Researcher: What surface does this antibody Fv cover on SdhE, the FAD assembly factor from Ectothiorhodospiraceae?

The target is: MSELSRLRWRCRRGTKELDLMLEGFVLAQGETLCAEDLARFEQVLDQQDDDLQRWLLYGEPVEVEEVRDMVSRVREAFLKR

The starting design is: VH: QVQLVQSGAEVKKPGASVKVSCKGSGYTFEDYVMHWVRQAPGQRLEWIGEILVEEAEAKYNQKFKGRVTLTVDISASTAYMELSSLRSEDTAVYYCARGGEDLIIVLIIWGQGTLVTVSS VL: DVVMTQSPLSLPVTPGEPASISCRSSQSLVDVVGNTHLNWYLQKPGQSPQLLIYGASNRFSGVPDRFSGSGSGTDFTLKISRVEAEDVGVYYCMQDFSSPLTFGQGTKVEIK

In silico complex, binder last:
């Protein structure tokens, strides 16, 4: 299984809106991301669903510094579509 | 050549547990997602859950209220589905099914099915 | 959960005649890049389900070309151009757009 396929599997959390934002990002941009950005995206996927909902769906400030920039990129990609 | 072979039929009492096995052959076992699906007599197919074999990471249909556990033994090329606190409505044929490499097709290769009968 | 609704639930046919099965989903099954997550399965009597169509319209390897799928969004159709005796069984649509995966009620195709 490829890294992108594995990441897509992990994007599916069972929440309709969260799944659309996370998997949508990988489907739209995954081929253009470098290995470092894919690793950063996987760190976002390591976060708990409650935190991801607050940050991605509700736009709350991201208190976990190492994922802050990538969370912002995922949210902005979704809002720009 | 790709094959999924399941364990034999089971008869259980209400409140017991059952563990169904699914042995894969003809492919690299850890490279795929394994799914479990059941079918009660005369009813539609019902998805139970899936496991990313390489990571041993599972997702479940919440309908089963945490009664189901999916596990794998990569060295034995075998996936397991355990269902606890059995009820008569859990009487069904249980299938394992393997997806494709890239998640485009999720249920391609199916096991032969395992009848689990729950009766008092 | 995404609800999948099939019609008809029973479809008696004469061999050589066409058959058409409808499936509707309670929400769109189209992802952000335009792929449709609707699949069709046939369960012959006493057998495990077998894949016929994926992505709404793509025939799986080895499936005869008398089977075709169409539709997008929420409304889908499986067509059999000329039903053969070996086509009897229960046909299911299934969505893999969101968790949990869900199936339609099934359409029983039988020779009348």
């Amino acid at each position: 299984m490829s890294e992108l396929s594995r990441l897509r599997w992990r994007c599916r959390r069972g929440t309709k809106e969260l799944d659309l934002m996370l998997e949508g990002f990988v489907l739209a941009q995954g081929e253009t991301l470098c290995a470092e950005d894919l690793a950063r995206f996987e760190q976002v996927l390591d976060q708990q669903d409650d935190d991801l909902q607050r940050w991605l769906l509700y736009g709350e400030p991201v208190e976990v510094e190492e994922v802050r920039d990538m969370v912002s990129r995922v949210r902005e990609a979704f809002l720009k579509r | 050549q790709v094959q999924l072979v399941q364990s034999g039929a089971e008869v259980k009492k209400p409140g017991a547990s059952v563990k169904v096995s699914c042995k894969g052959s003809g492919y690299t076992f850890e490279d795929y997602v394994m799914h479990w699906v059941r079918q009660a007599p005369g009813q539609r197919l019902e998805w139970i859950g899936e496991i990313l074999v390489e990571e041993a990471e599972a997702k479940y249909n919440q309908k089963f209220k945490g009664r189901v556990t999916l596990t794998v033994d990569i060295s034995a090329s075998t996936a397991y589905m355990e269902l606890s606190s059995l009820r008569s409505e859990d009487t069904a044929v249980y299938y394992c099914a393997r997806g494709g490499e890239d998640l485009i097709i999720v249920l391609i290769i199916w096991g032969q099915g395992t009848l689990v009968t729950v009766s008092s | 959960d995404v609800v999948m609704t099939q019609s008809p639930l029973s479809l008696p046919v004469t061999p050589g005649e066409p058959a058409s099965i409808s499936c509707r989903s309670s929400q769109s099954l189209v992802d952000v890049v335009g792929n449709t997550h609707l699949n069709w399965y046939l369960q012959k009597p006493g057998q495990s389900p077998q894949l016929l169509i994926y992505g709404a319209s793509n025939r799986f390897s080895g499936v005869p070309d008398r089977f075709s799928g169409s539709g997008s969004g929420t409304d889908f159709t499986l067509k059999i151009s000329r039903v053969e005796a070996e086509d009897v069984g229960v046909y299911y649509c299934m969505q893999d757009f969101s968790s949990p995966l869900t199936f339609g009620q099934g359409t029983k195709v039988e020779i009348k």

Modeller: It covers a mostly helical surface near the N-terminus. VH lies over target M1 through R12, and VL over target K16 through L27. Numbering is sequential along each chain, and residues without a VH or VL label are the target's. Every structure and binding verdict here comes from computation, not experiment.

Researcher: Is VH D31L with VL V32S favourable or unfavourable for binding?

Modeller: Unfavourable, by prediction, so the start remains the working design. VH L31 in CDR-H1 gains a backbone hydrogen bond with M1. In CDR-L1, however, serine only grazes G24 and L27, where valine packs, and VL D31 loses L27. That nonpolar patch may suit serine poorly.

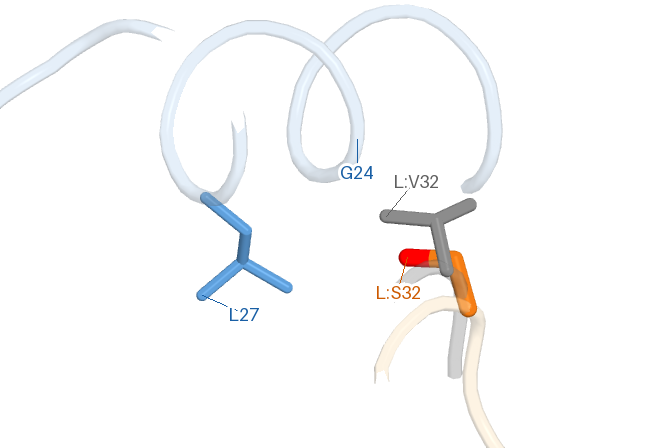
VL V32S beside target G24 and L27, with the old side chain gray, the new one orange and target residues blue. Each close-up shows one of several predicted models, with close polar atoms joined by dashes; the text follows the consensus of the predictions, so the two can differ.

Researcher: Claim: VH V33T, VH E101D and VL D31G improve on the working design. Agree or disagree?

Modeller: Disagree; predicted binding is far worse. Originally VH V33 rests on W9, VH E101 brushes M1 and S5, and VL D31 meets L27. The variant has no reliable placement, so I can only suspect the added polarity beside W9 and the missing side chain beside L27.

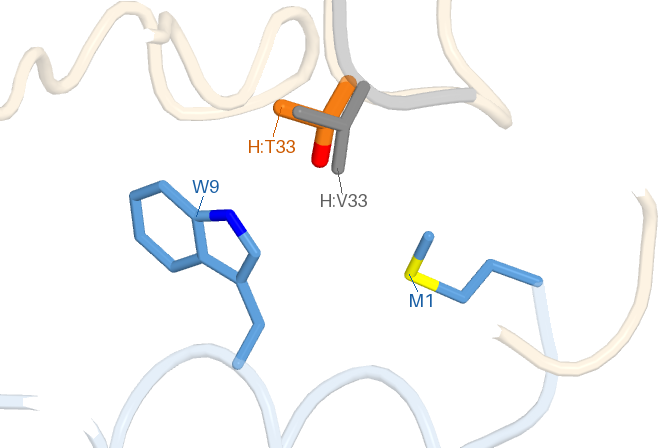
VH V33T overlaid on the earlier pose, with target M1 and W9.

Researcher: Is the version with VH E57F and VH K59L a better binder?

Modeller: No, it is predicted to be far poorer, and its position is uncertain. Both original CDR-H2 residues lie against W9, and the lysine hydrogen-bonds to the backbone of W9 and R12. Leucine's side chain cannot supply those bonds, which may contribute.

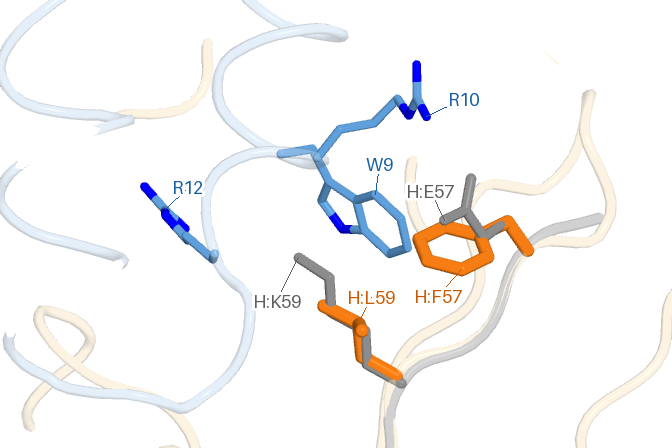
VH K59L and VH E57F overlaid on the earlier pose, with target W9, R10 and R12.

Researcher: Are VH V53I, VL V33I and VL F97L favourable or unfavourable together?

Modeller: Neither; they look neutral in the model. VH position 53 has no stable target contact either way, and VL I33 keeps valine's packing against L27. In CDR-L3, VL F97L exchanges packing against L20 for a backbone hydrogen bond to R12. None is kept.

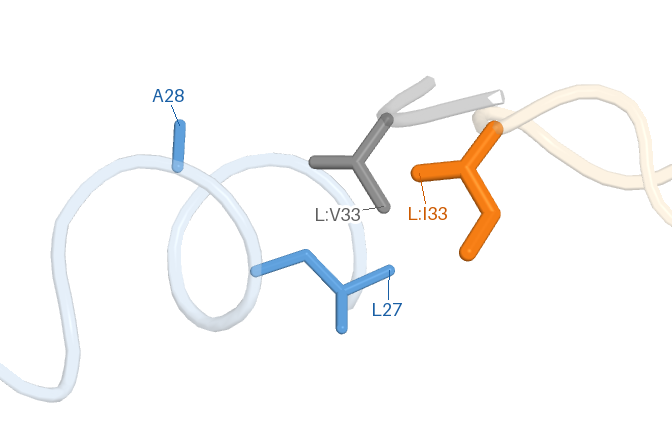
VL V33I beside target L27 and A28.

Researcher: Suppose I claim VH L52W with VH K59I binds better. Do you agree?

Modeller: I disagree; it is expected to bind far worse, and no dependable complex emerges. VH L52 normally fits against M1 and W9, where tryptophan may be too bulky. Isoleucine also removes the amine that bonds to the target backbone.

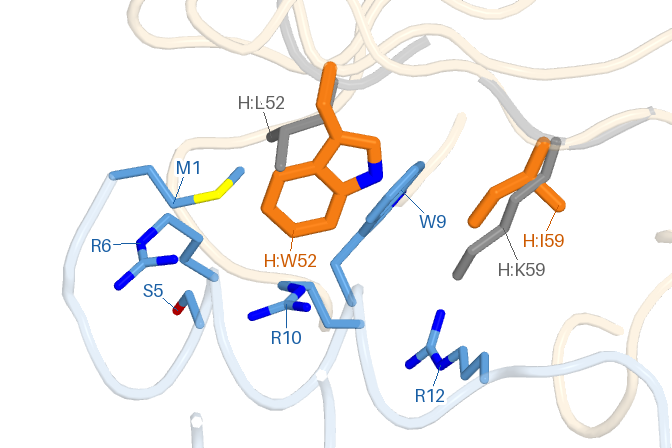
VH L52W and VH K59I overlaid on the earlier pose, around target M1, W9 and R12.

Researcher: Do VH Y32P, VH L52K and VH D102I make a better binder?

Modeller: No, a far poorer one by prediction, with no trustworthy new contacts. Beforehand, VH Y32 only brushes M1, and VH D102 skims S5 and R8. Proline could distort CDR-H1, while lysine puts charge where leucine meets M1 and W9, but the effects cannot be separated.

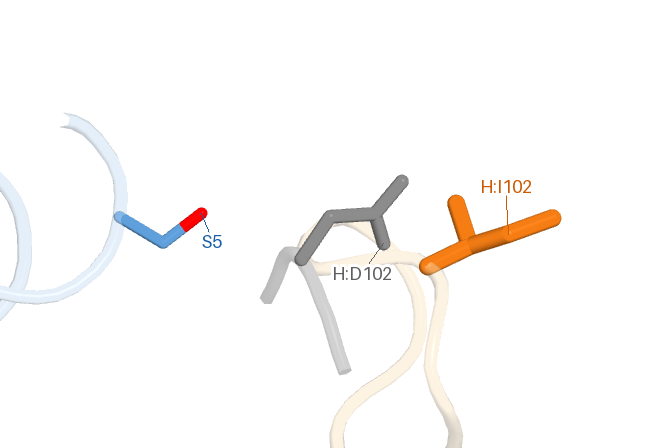
VH D102I overlaid on the earlier pose, with target S5.

Researcher: Are VL V33I and VL F97L favourable or unfavourable as a pair?

Modeller: Neither; predicted binding is about equal, so the start stays. Isoleucine preserves the L27 contact. The smaller VL L97 leaves L20 and just grazes K16, but VL V32 picks up L20 and VH D31 gains a backbone bond with M1, perhaps compensating.

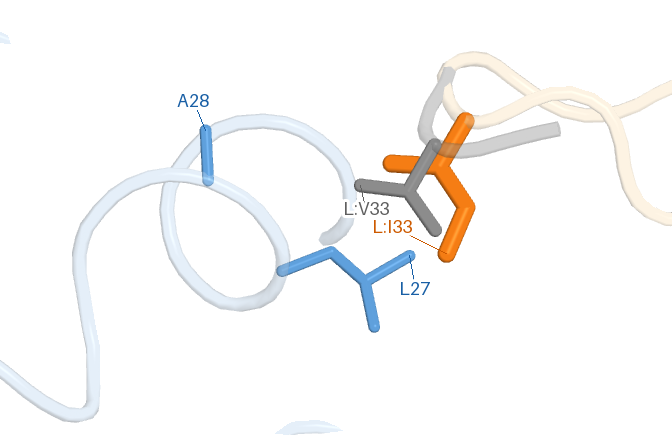
VL V33I with target L27 and A28.

Researcher: Claim: VH E55Q with VH K59W beats the working design. Agree?

Modeller: Disagree; modelled binding is far worse, without a credible placement. These swaps remove the charge that pairs with R6 and the amine that bonds to W9 and R12. All three designs replacing VH K59 fare badly, suggesting it matters, though each carries another swap.

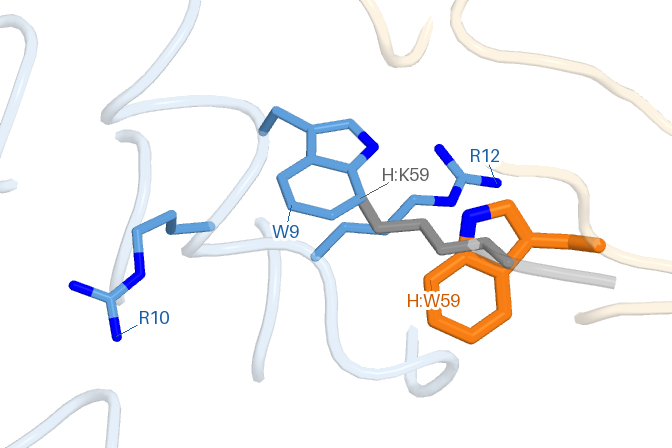
VH K59W beside target W9, R10 and R12.

Researcher: Is the VH I104P, VH I105W version a better binder?

Modeller: Yes, it is predicted to be far better, and becomes the working design. Neither CDR-H3 isoleucine holds a steady target contact. Now VH W105 packs against R8, W9, R12 and E23, while VH P104 lightly touches M1, S5 and W9. VH L103 leaves the target, but VH D31 and VH V33 engage M1, and VH D102 hydrogen-bonds to S2. The broad indole plausibly suits its arginine and aromatic neighbours, and proline may shape the loop. The credit belongs to the pair.

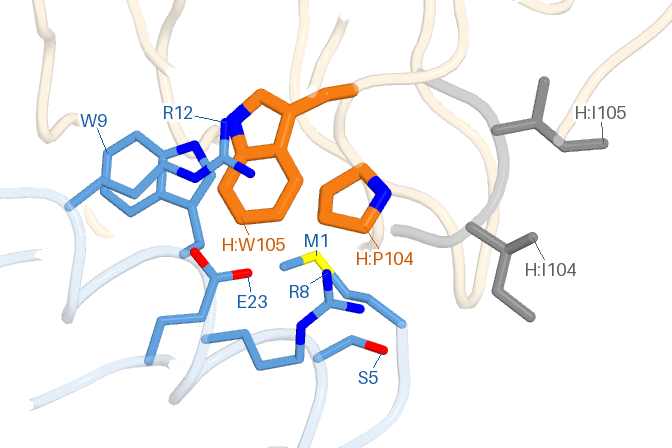
VH I105W and VH I104P near target R8, W9, R12 and E23, with the old binder overlaid on the new pose.

Researcher: Is adding VH E101T, VL H37Q and VL S98L favourable or unfavourable?

Modeller: Neither; the prediction is neutral, and they are dropped. Threonine gives up glutamate's packing against M1, and glutamine loses histidine's faint touch on R8. VL S98L trades a glancing R12 contact for packing against K16 and L20, so gains and losses may cancel.

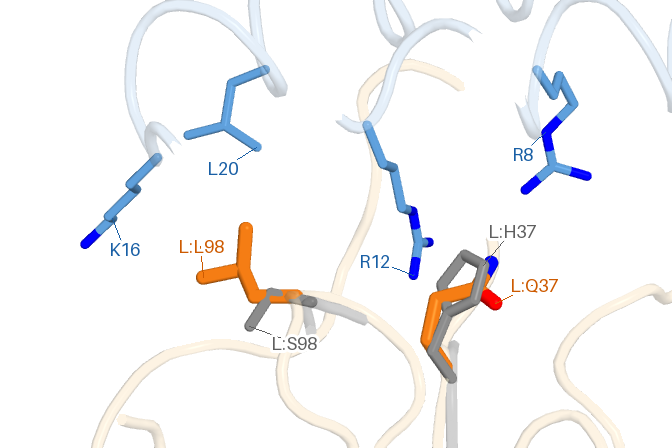
VL S98L and VL H37Q with target R8, R12, K16 and L20.

Researcher: Claim: VH I51W, VH L52I and VL D96K improve binding. Agree or disagree?

Modeller: Disagree; computed binding is far worse, and the arrangement is unresolved. In the working design, VH I51 has no lasting target contact, VH L52 meets M1 and W9, and VL D96's backbone bonds to R12. Added bulk and branching might disturb CDR-H2, and lysine might repel R12.

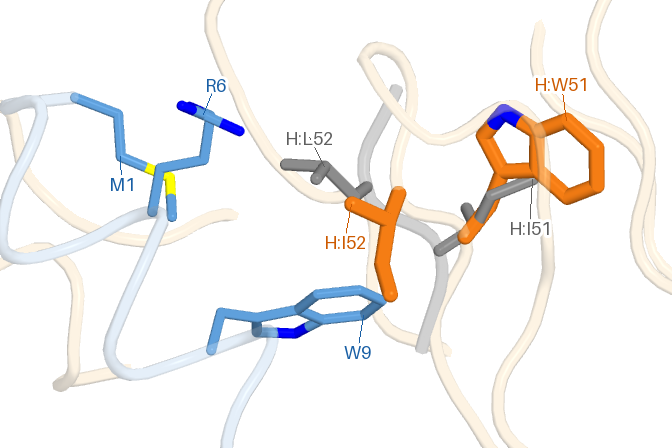
VH L52I and VH I51W overlaid on the earlier pose, with target M1, R6 and W9.

Researcher: Is the design with VH L52F, VH E101Y and VH D102L a better binder?

Modeller: No, it is predicted to be far poorer. Phenylalanine keeps M1 and W9 and adds R6, while tyrosine keeps M1 and adds S2. Leucine replaces aspartate's hydrogen bond to S2 with a backbone bond to S5. These contacts do not explain the drop, though losing two negative charges near an arginine-rich helix might.

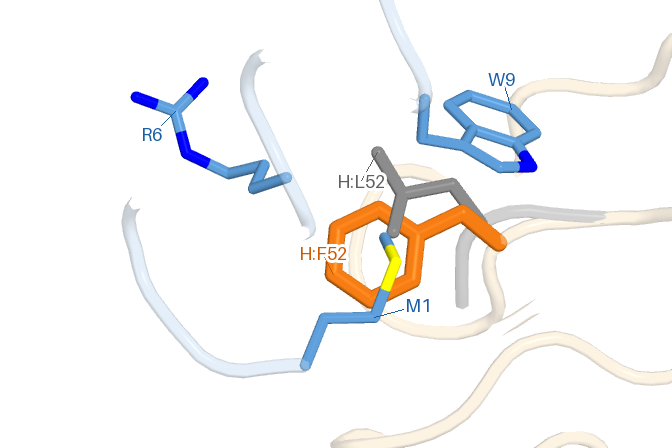
VH L52F beside target M1, R6 and W9.

Researcher: Are VH V33W, VH P104V and VH W105Y favourable or unfavourable?

Modeller: Strongly unfavourable in the model. VH W33 adds R8 and VH V104 settles against S5. VH Y105 packs against and hydrogen-bonds to R12, but lacks tryptophan's reach to R8, W9 and E23. The hydrogen bond to W9 also shifts from VH E50 to VH E57, and VL V32 loses L27. Reduced ring coverage or crowding around W9 could be responsible.

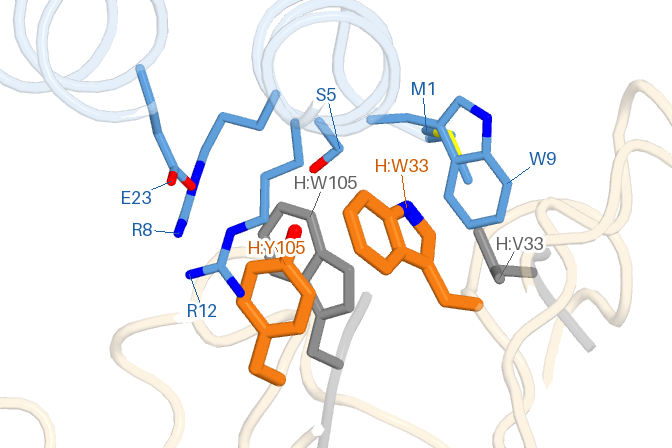
VH W105Y and VH V33W around target R8, W9, R12 and E23.

Researcher: Would you agree or disagree that VL V33I with VL T36F binds better?

Modeller: Disagree; it is predicted to be about equal, and neither is retained. Isoleucine covers L27 and A28 just as valine does, and VL position 36 makes no consistent target contact with either side chain.

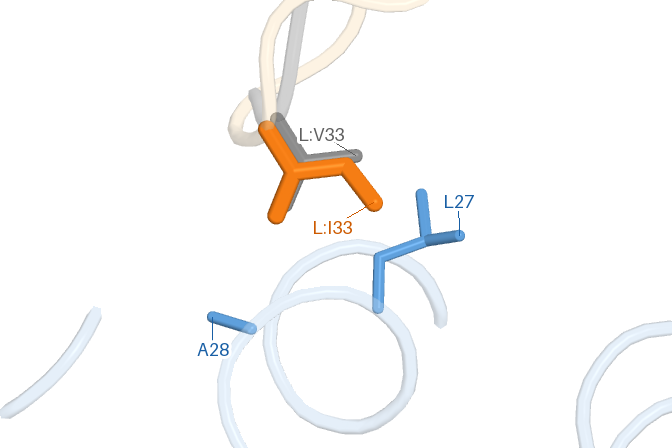
VL V33I next to target L27 and A28.

Researcher: Do VH L103E, VL V33I and VL P100Q give a better binder than the working design?

Modeller: Yes, predicted binding is better, and all three are kept. VH E103 forms a salt bridge with R8, where leucine has no stable contact. VH E101 gains hydrogen bonds with M1, S2 and S5, although VL Q27 loses its bond to K16 and VL F97 its bond to R12. VL I33 retains L27 and A28, and VL position 100 remains unengaged. The new charge pair is the likeliest cause, but no design isolates it.

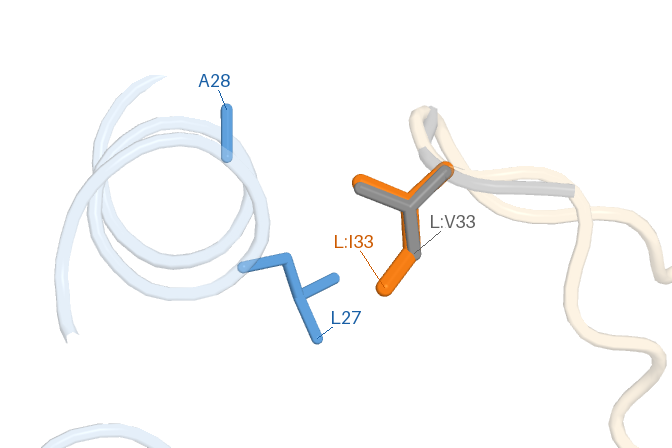
VL V33I alongside target L27 and A28.

Researcher: Which design is best overall?

Modeller: The one carrying VH L103E, VH I104P, VH I105W, VL V33I and VL P100Q. It is predicted to bind far better than the start, with a confidently modelled interface.

Its sequence is: VH: QVQLVQSGAEVKKPGASVKVSCKGSGYTFEDYVMHWVRQAPGQRLEWIGEILVEEAEAKYNQKFKGRVTLTVDISASTAYMELSSLRSEDTAVYYCARGGEDEPWVLIIWGQGTLVTVSS VL: DVVMTQSPLSLPVTPGEPASISCRSSQSLVDVIGNTHLNWYLQKPGQSPQLLIYGASNRFSGVPDRFSGSGSGTDFTLKISRVEAEDVGVYYCMQDFSSQLTFGQGTKVEIK

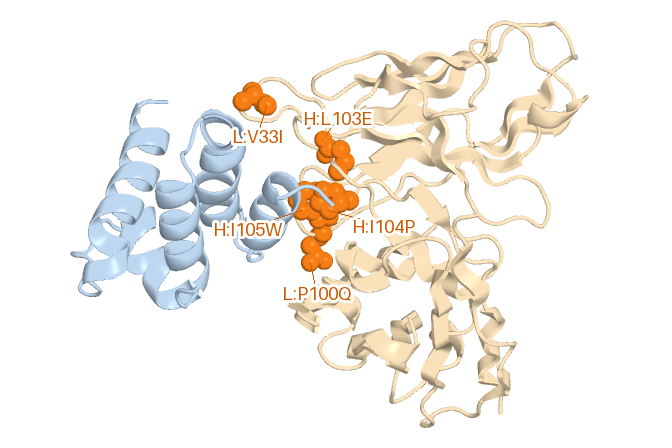
The whole final complex, with the target pale blue, the binder pale orange and side chains that differ from the start as orange spheres.

Researcher: What does this target want from a binder?

Modeller: The predictions favour enclosing W9 with moderately sized nonpolar side chains at VH V33 and VH L52, hydrogen bonds from VH E50 and VH K59, and the proline and broad aromatic ring of VH P104 and VH W105. Acidic side chains suit the surroundings: VH E54 pairs with R6, VH E103 with R8, and VH E101 and VH D102 hold the N-terminus. Along L20 to A28, nonpolar packing comes from VL V32, valine or isoleucine at VL 33, and VL F97, where leucine appears tolerated.

They disfavour designs that replace VH K59 or VH L52, strip both acids from VH 101 and 102, shrink VH W105 or weaken the packing against L27. Those warnings all rest on combined swaps, and extra contacts alone do not ensure better predicted binding.